User: Which surface of this Bradyrhizobium ammonia monooxygenase does the minibinder cover?

Target: MGAIGKKLRSASGADGYRAILHWCPGCDEVHGIKIAGPGASWSFNGDYERPTFNPSVLIWTNHDGQKRLPEGQRRTECHYFIRDGRIEFCADSPHKLSGQTVELSDWPYAPGTYGGVDE

Starting binder: GLPVLQLTFRFIDKNGKLRMRVFLFDLSRVSPDAAQAEALAEVRKLSKGPPLIRRQIIEMVPQ

Predicted structure:
């Protein structure tokens, strides 16, 4: 995971697989957005200070902590757009920022910890 | 769009530092369990102990 300024990180893998990582202030967690490699990818405007991705990002889980939910069940964790460096949460986001638009967070950890940046 | 598996690992590395690694997999190409085994093998090269693992599914939703 590589730092790209105060807000974004990058991840890479086999076959040209690349993603941009950002911190989500609603979930208090890292979210990854695939931008290259086999299969479908989000479009990314290439602006690491004022990023835009399309289309929206929907994040869900089939686990409750370490317990797998019953087969076929899932829980939405977050749904949002990122436009011009702002994160626009859709109303189906089940967290404290549901339906709100805020600036993307700076990465919230010290340098060398959880992808923190050196100033 | 096609779902992506995100695996987030949090661990203490061989120098005693707290680290995070994020892996993204195309679920049309690999099962979640196989992806987790592959990613865990990579993390174990860096980790001094068992990592904490979170798994999430990420999808595109057209506007």
């Amino acid at each position: 995971m590589g730092a790209i300024g105060k807000k974004l990180r990058s991840a890479s893998g086999a076959d040209g697989y690349r993603a941009i990582l950002h911190w989500c202030p609603g979930c208090d967690e890292v979210h990854g957005i695939k931008i290259a490699g086999p299969g479908a990818s989000w479009s990314f405007n290439g602006d690491y200070e004022r990023p835009t991705f399309n289309p929206s990002v929907l994040i869900w889980t089939n686990h409750d902590g370490q317990k797998r939910l019953p087969e076929g069940q899932r829980r939405t964790e977050c749904h949002y757009f990122i436009r011009d460096g702002r994160i626009e949460f859709c109303a189906d986001s089940p967290h404290k920022l549901s339906g709100q638009t805020v600036e993307l967070s700076d990465w919230p950890y010290a340098p060398g910890t959880y992808g923190g940046v050196d100033e | 769009g096609l779902p992506v598996l995100q695996l987030t690992f949090r661990f203490i590395d061989k120098n005693g530092k707290l680290r995070m690694r994020v892996f993204l997999f195309d679920l049309s190409r690999v099962s979640p369990d196989a992806a987790q085994a592959e990613a865990l093998a990579e993390v174990r090269k860096l980790s001094k102990g068992p990592p904490l693992i979170r798994r999430q599914i990420i999808e595109m939703v057209p506007q």

Reply: Mostly exposed strands and neighboring loops. The binder's third strand pairs backbone to backbone with target Ser56, Leu58 and Trp60, while its first two strands lie over target Glu29 to Gly32 and Tyr114. All structures and outcomes here come from computational prediction, not measurement.

User: What does I53L/I57V/P62R do?

Reply: Predicted binding is improved, making this variant the baseline. Binder Val57 keeps isoleucine's backbone pairing and packing with target Trp60, while positions 53 and 62 hardly engage the target before or after. The contacts don't explain the gain.

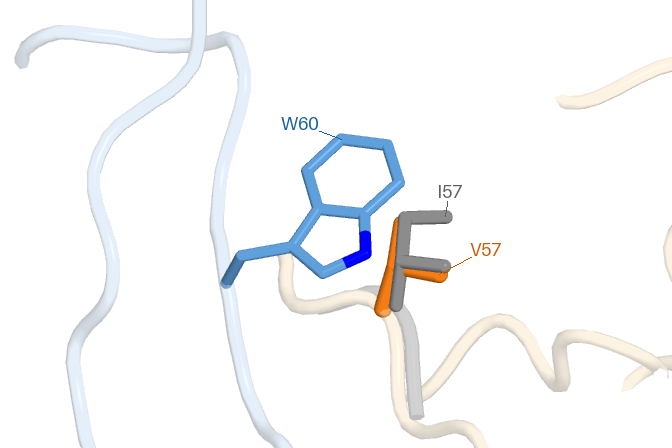
I57V beside target Trp60, with the old side chain gray, the new one orange and target residues blue. The close-ups each come from a single predicted structure, whose polar contacts are dashed; the text counts only contacts that most of the models share.

User: And L18M/D26V/E59D on top of that?

Reply: Predicted binding is greatly reduced. Binder Met18 still meets target Tyr114, and Val26 gains packing on target Tyr17 and Lys34. In the third strand, the shorter Asp59 loses glutamate's side-chain contacts with target Leu58 and Trp60, a possible cause that isn't isolated here.

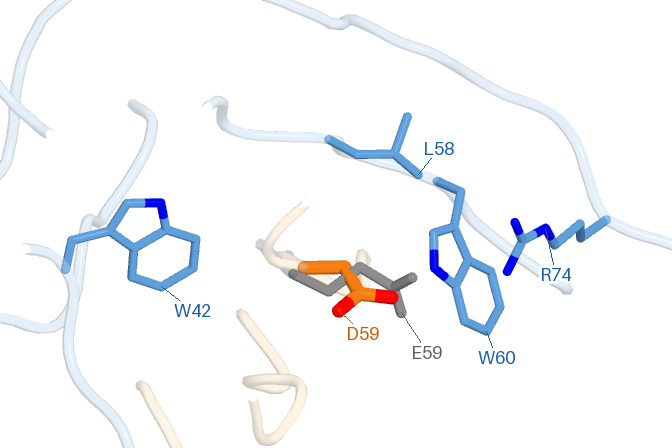
E59D with target Trp42, Leu58, Trp60 and Arg74.

User: What about I58L?

Reply: It reduces predicted binding. Binder Ile58 rests against target Gly32, Trp42 and Ile59, whereas leucine touches Val57 and Ile59. Branching farther from the backbone seems to cost it the contact around target Gly32.

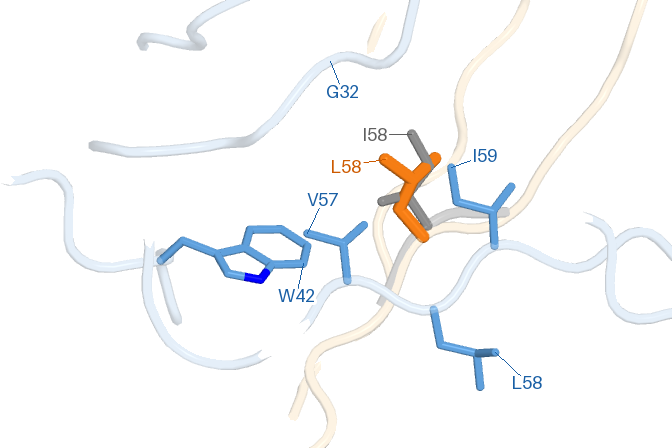
I58L among target Gly32, Trp42, Val57, Leu58 and Ile59.

User: How does R55F/M60H/R62M fare?

Reply: Predicted binding is sharply reduced. Binder Phe55 removes a like charge near target Arg68, His60 keeps methionine's neighbors and adds a hydrogen bond to target Ser41's backbone, and Met62 stays peripheral. Binder Arg10 loses its salt bridge to target Glu29, but no clear cause emerges.

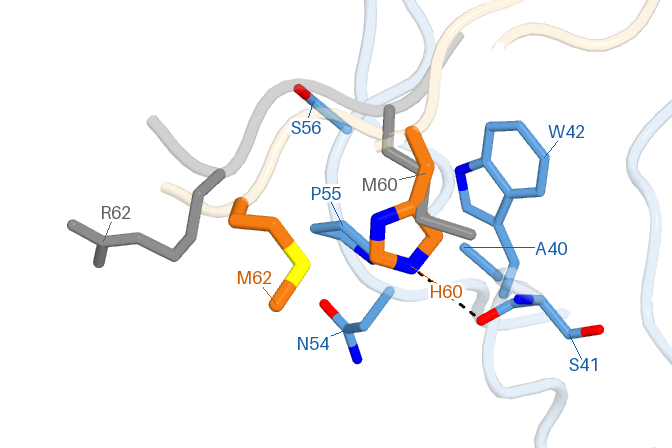
M60H and R62M near target Ala40, Ser41, Trp42 and Pro55.

User: Does V57T matter?

Reply: Predicted binding is essentially unchanged, so the baseline keeps valine. Threonine has a similar branched shape, suited to strands, and preserves the pairing and packing with target Trp60.

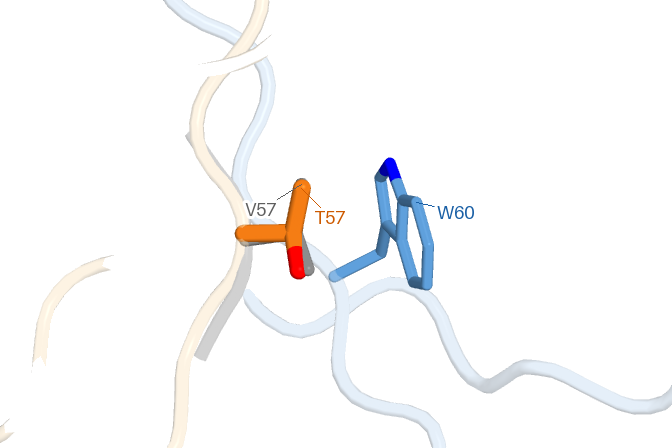
V57T against target Trp60.

User: What happens with D26E?

Reply: Predicted binding stays about the same. In a binder loop, Asp26 only grazes target Pro38, while the longer glutamate reaches Tyr17 and forms a salt bridge with Lys34. Exposed charge pairs compete with water, which may be why this one adds little.

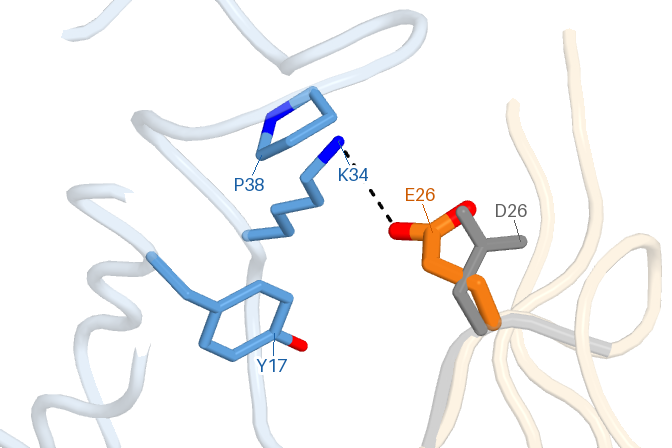
D26E with target Tyr17, Lys34 and Pro38.

User: And L2Y?

Reply: This leaves predicted binding effectively unchanged. At the binder's tip, a faint contact with target Ala40 gives way to packing on Gly39. Binder Glu59 also loses its hydrogen bond to target Trp60, apparently at little cost.

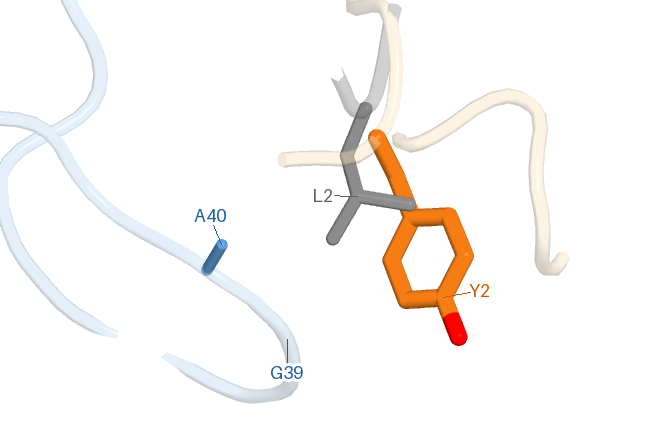
L2Y near target Gly39 and Ala40.

User: What comes of L2M/Q6L/R10M?

Reply: Predicted binding is greatly reduced, and the binder can't be placed reliably. In its first strand, leucine cannot make Gln6's hydrogen bonds to the backbone of target Val30 and Gly32, nor methionine Arg10's salt bridge to target Glu29. Either loss could matter, and L2M isn't separated from them.

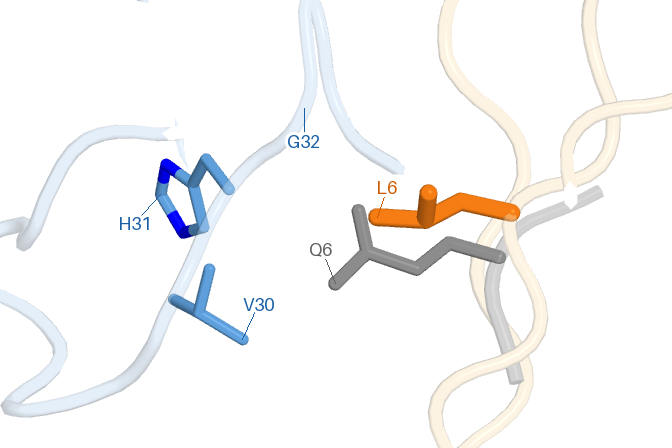
Q6L with target Val30, His31 and Gly32.

User: How about E59I?

Reply: Predicted binding is reduced. Isoleucine retains the strand pairing and the packing on target Leu58 and Trp60, but cannot hydrogen-bond to Trp60. Since L2Y shed that bond harmlessly, glutamate's reach or charge may also count.

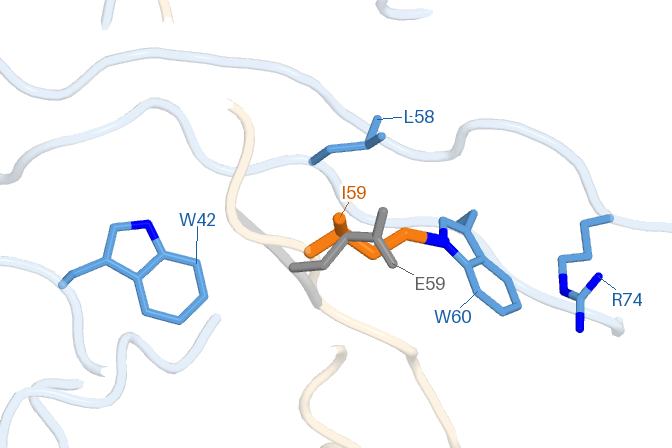
E59I alongside target Trp42, Leu58, Trp60 and Arg74.

User: What is the effect of M20F/L24V/E59M?

Reply: A large reduction in predicted binding. In the second strand, binder Phe20 trades target Val30 for Trp23, Tyr109, Tyr114 and Gly115, and the smaller Val24 loses target Gly32. Binder Met59 gives up packing on target Leu58 and the Trp60 hydrogen bond. The new aromatic contacts apparently don't compensate.

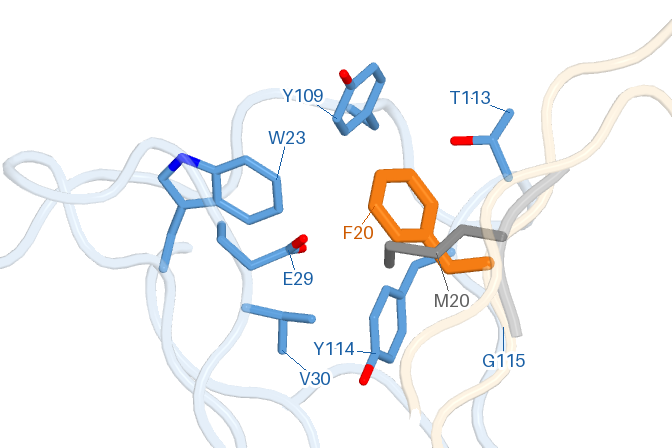
M20F amid target Trp23, Val30, Tyr109, Tyr114 and Gly115.

User: And I58N?

Reply: Predicted binding is improved, and this becomes the baseline. Binder Asn58 leaves target Trp42 but still packs on Ile59, and its amide hydrogen-bonds to the backbone of Gly32, where isoleucine only packed. Binder Pro3 also gains contacts with target Tyr17, Lys34 and Trp42. Satisfying that backbone plausibly helps, even though binder Arg10's salt bridge goes.

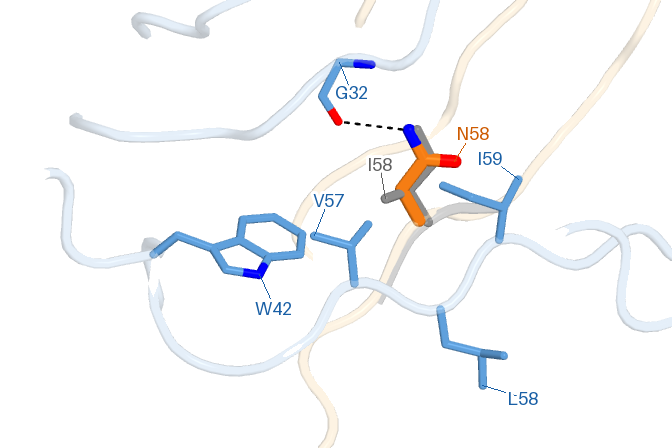
I58N among target Gly32, Trp42, Val57, Leu58 and Ile59.

User: Where does R19Q/Q56I/V61A lead?

Reply: To reduced predicted binding. Binder position 19 remains marginal, Ile56 loses glutamine's hydrogen bonds to target Glu29 and Glu77, and Ala61 swaps packing on target Leu58 for His79. Binder Pro3's contacts vanish too, so the blame can't be assigned.

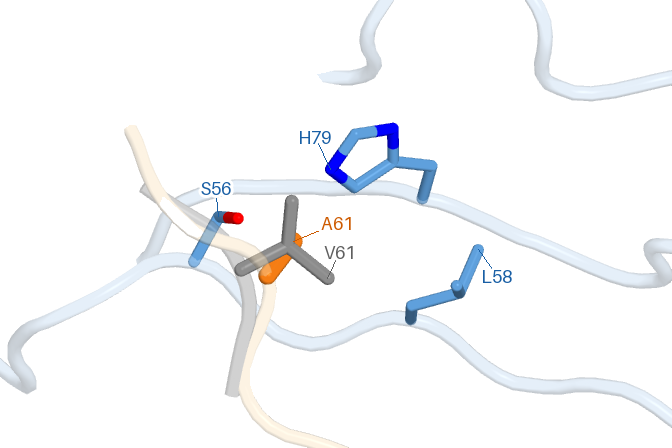
V61A with target Ser56, Leu58 and His79.

User: What about R10L/Q56I/M60E?

Reply: Predicted binding is severely reduced, with no dependable placement of the binder. The mutations replace binder Arg10 at target Tyr114, remove binder Gln56's amide, and put a charge where binder Met60 lay against target Trp42 and Pro55. Any of these might contribute.

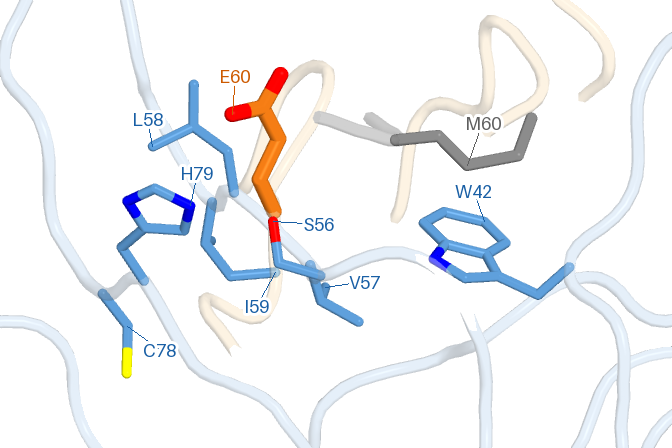
M60E, laid onto the baseline's pose, near target Trp42, Ser56, Val57 and Leu58.

User: And R19Q alone?

Reply: It reduces predicted binding. In the second strand, binder Arg19 only brushes target Gly112 and Tyr114, whereas glutamine hydrogen-bonds to Gly112's backbone. Binder Pro3 loses its contacts, however, suggesting a shift that outweighs the local gain.

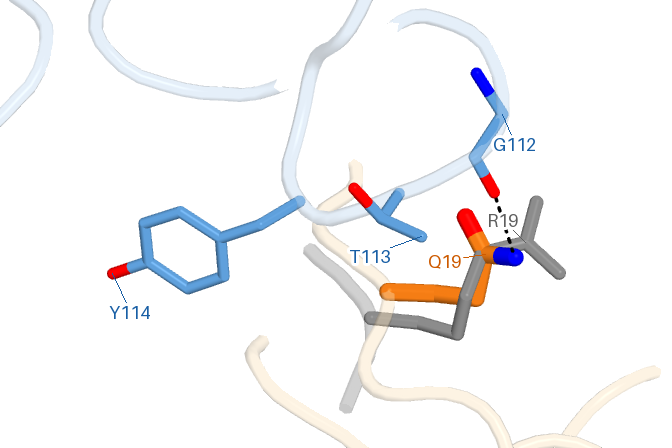
R19Q beside target Gly112, Thr113 and Tyr114.

User: What does Q6E/R55Y/M60F do?

Reply: Predicted binding is strongly reduced. Binder Glu6, lacking glutamine's hydrogen-bond donor, keeps a bond to target Gly32 but loses the one to Val30. Binder Tyr55 and Phe60 retain their predecessors' packing, while Pro3 disengages. The lost amide is a plausible but unisolated cause.

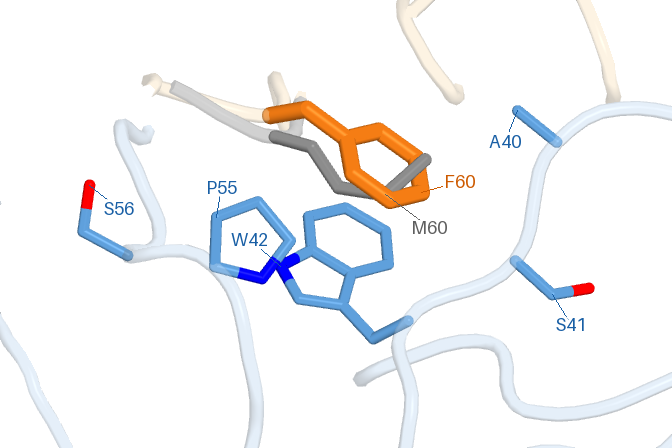
M60F with target Ala40, Ser41, Trp42, Pro55 and Ser56.

User: And Q56I by itself?

Reply: Predicted binding is greatly reduced. Isoleucine still packs on target Ile59 but cannot hydrogen-bond to Glu29 and Glu77, and binder Pro3's contacts disappear. Those acids probably need a polar partner. The contacts don't explain why R19Q/Q56I/V61A suffers less.

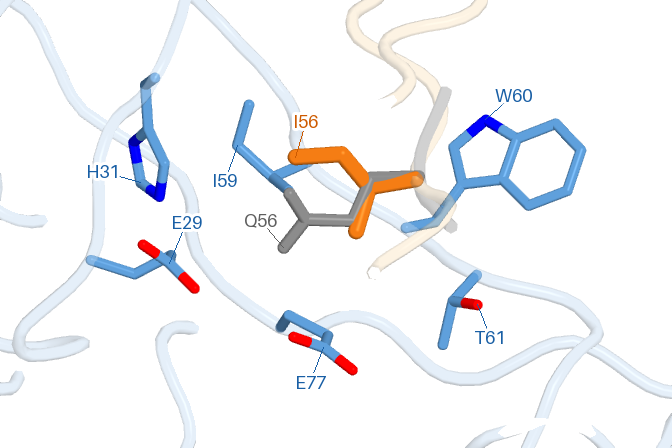
Q56I near target Glu29, Ile59 and Glu77.

User: How does R10H/R19A/M20G turn out?

Reply: Predicted binding is reduced. Binder His10 adds a hydrogen bond to target Tyr114, Ala19 grazes target Thr113, and Gly20 pairs with Thr113's backbone but gives up methionine's packing on target Val30. That loss, along with binder Pro3's contacts, may outweigh the new bonds.

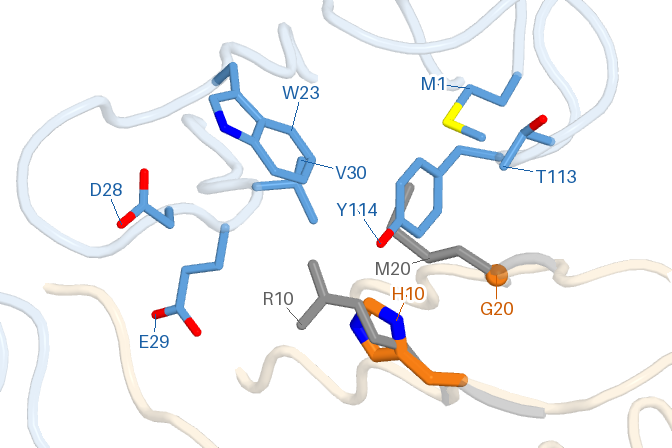
M20G and R10H near target Glu29, Val30, Thr113 and Tyr114.

User: Which design is best overall?

Reply: The baseline carrying I53L/I57V/I58N/P62R. Its predicted binding is greatly improved over the start, and its interface is modelled with confidence.

Final binder: GLPVLQLTFRFIDKNGKLRMRVFLFDLSRVSPDAAQAEALAEVRKLSKGPPLLRRQVNEMVRQ

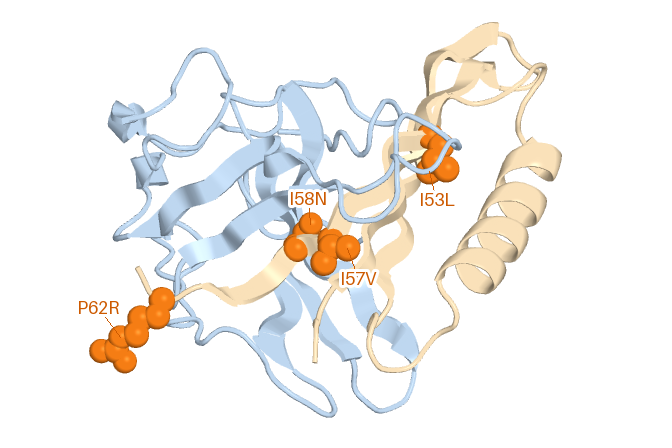
The final complex, with the target pale blue, the binder pale orange and side chains that differ from the start as orange spheres.

User: So what does this target want from a binder?

Reply: The predictions favor a strand paired with target Ser56, Leu58 and Trp60, with polar side chains meeting the polar groups nearby. Single mutations support binder Gln56 for target Glu29 and Glu77, Asn58 for target Gly32's backbone, Glu59 beside target Trp60, and retaining binder Arg19. Binder position 57 accepts valine or threonine, and positions 2 and 26 tolerate the larger residues tried.

Less directly, they favor keeping binder Gln6 on the target backbone, Arg54 by the target's acids, and hydrophobic Met20, Leu24, Met60 and Val61, with Pro3 seated against target Trp42. They disfavor the hydrophobic replacements tried at binder positions 56 and 59, leucine at 58, and extra peripheral contacts gained at the expense of these.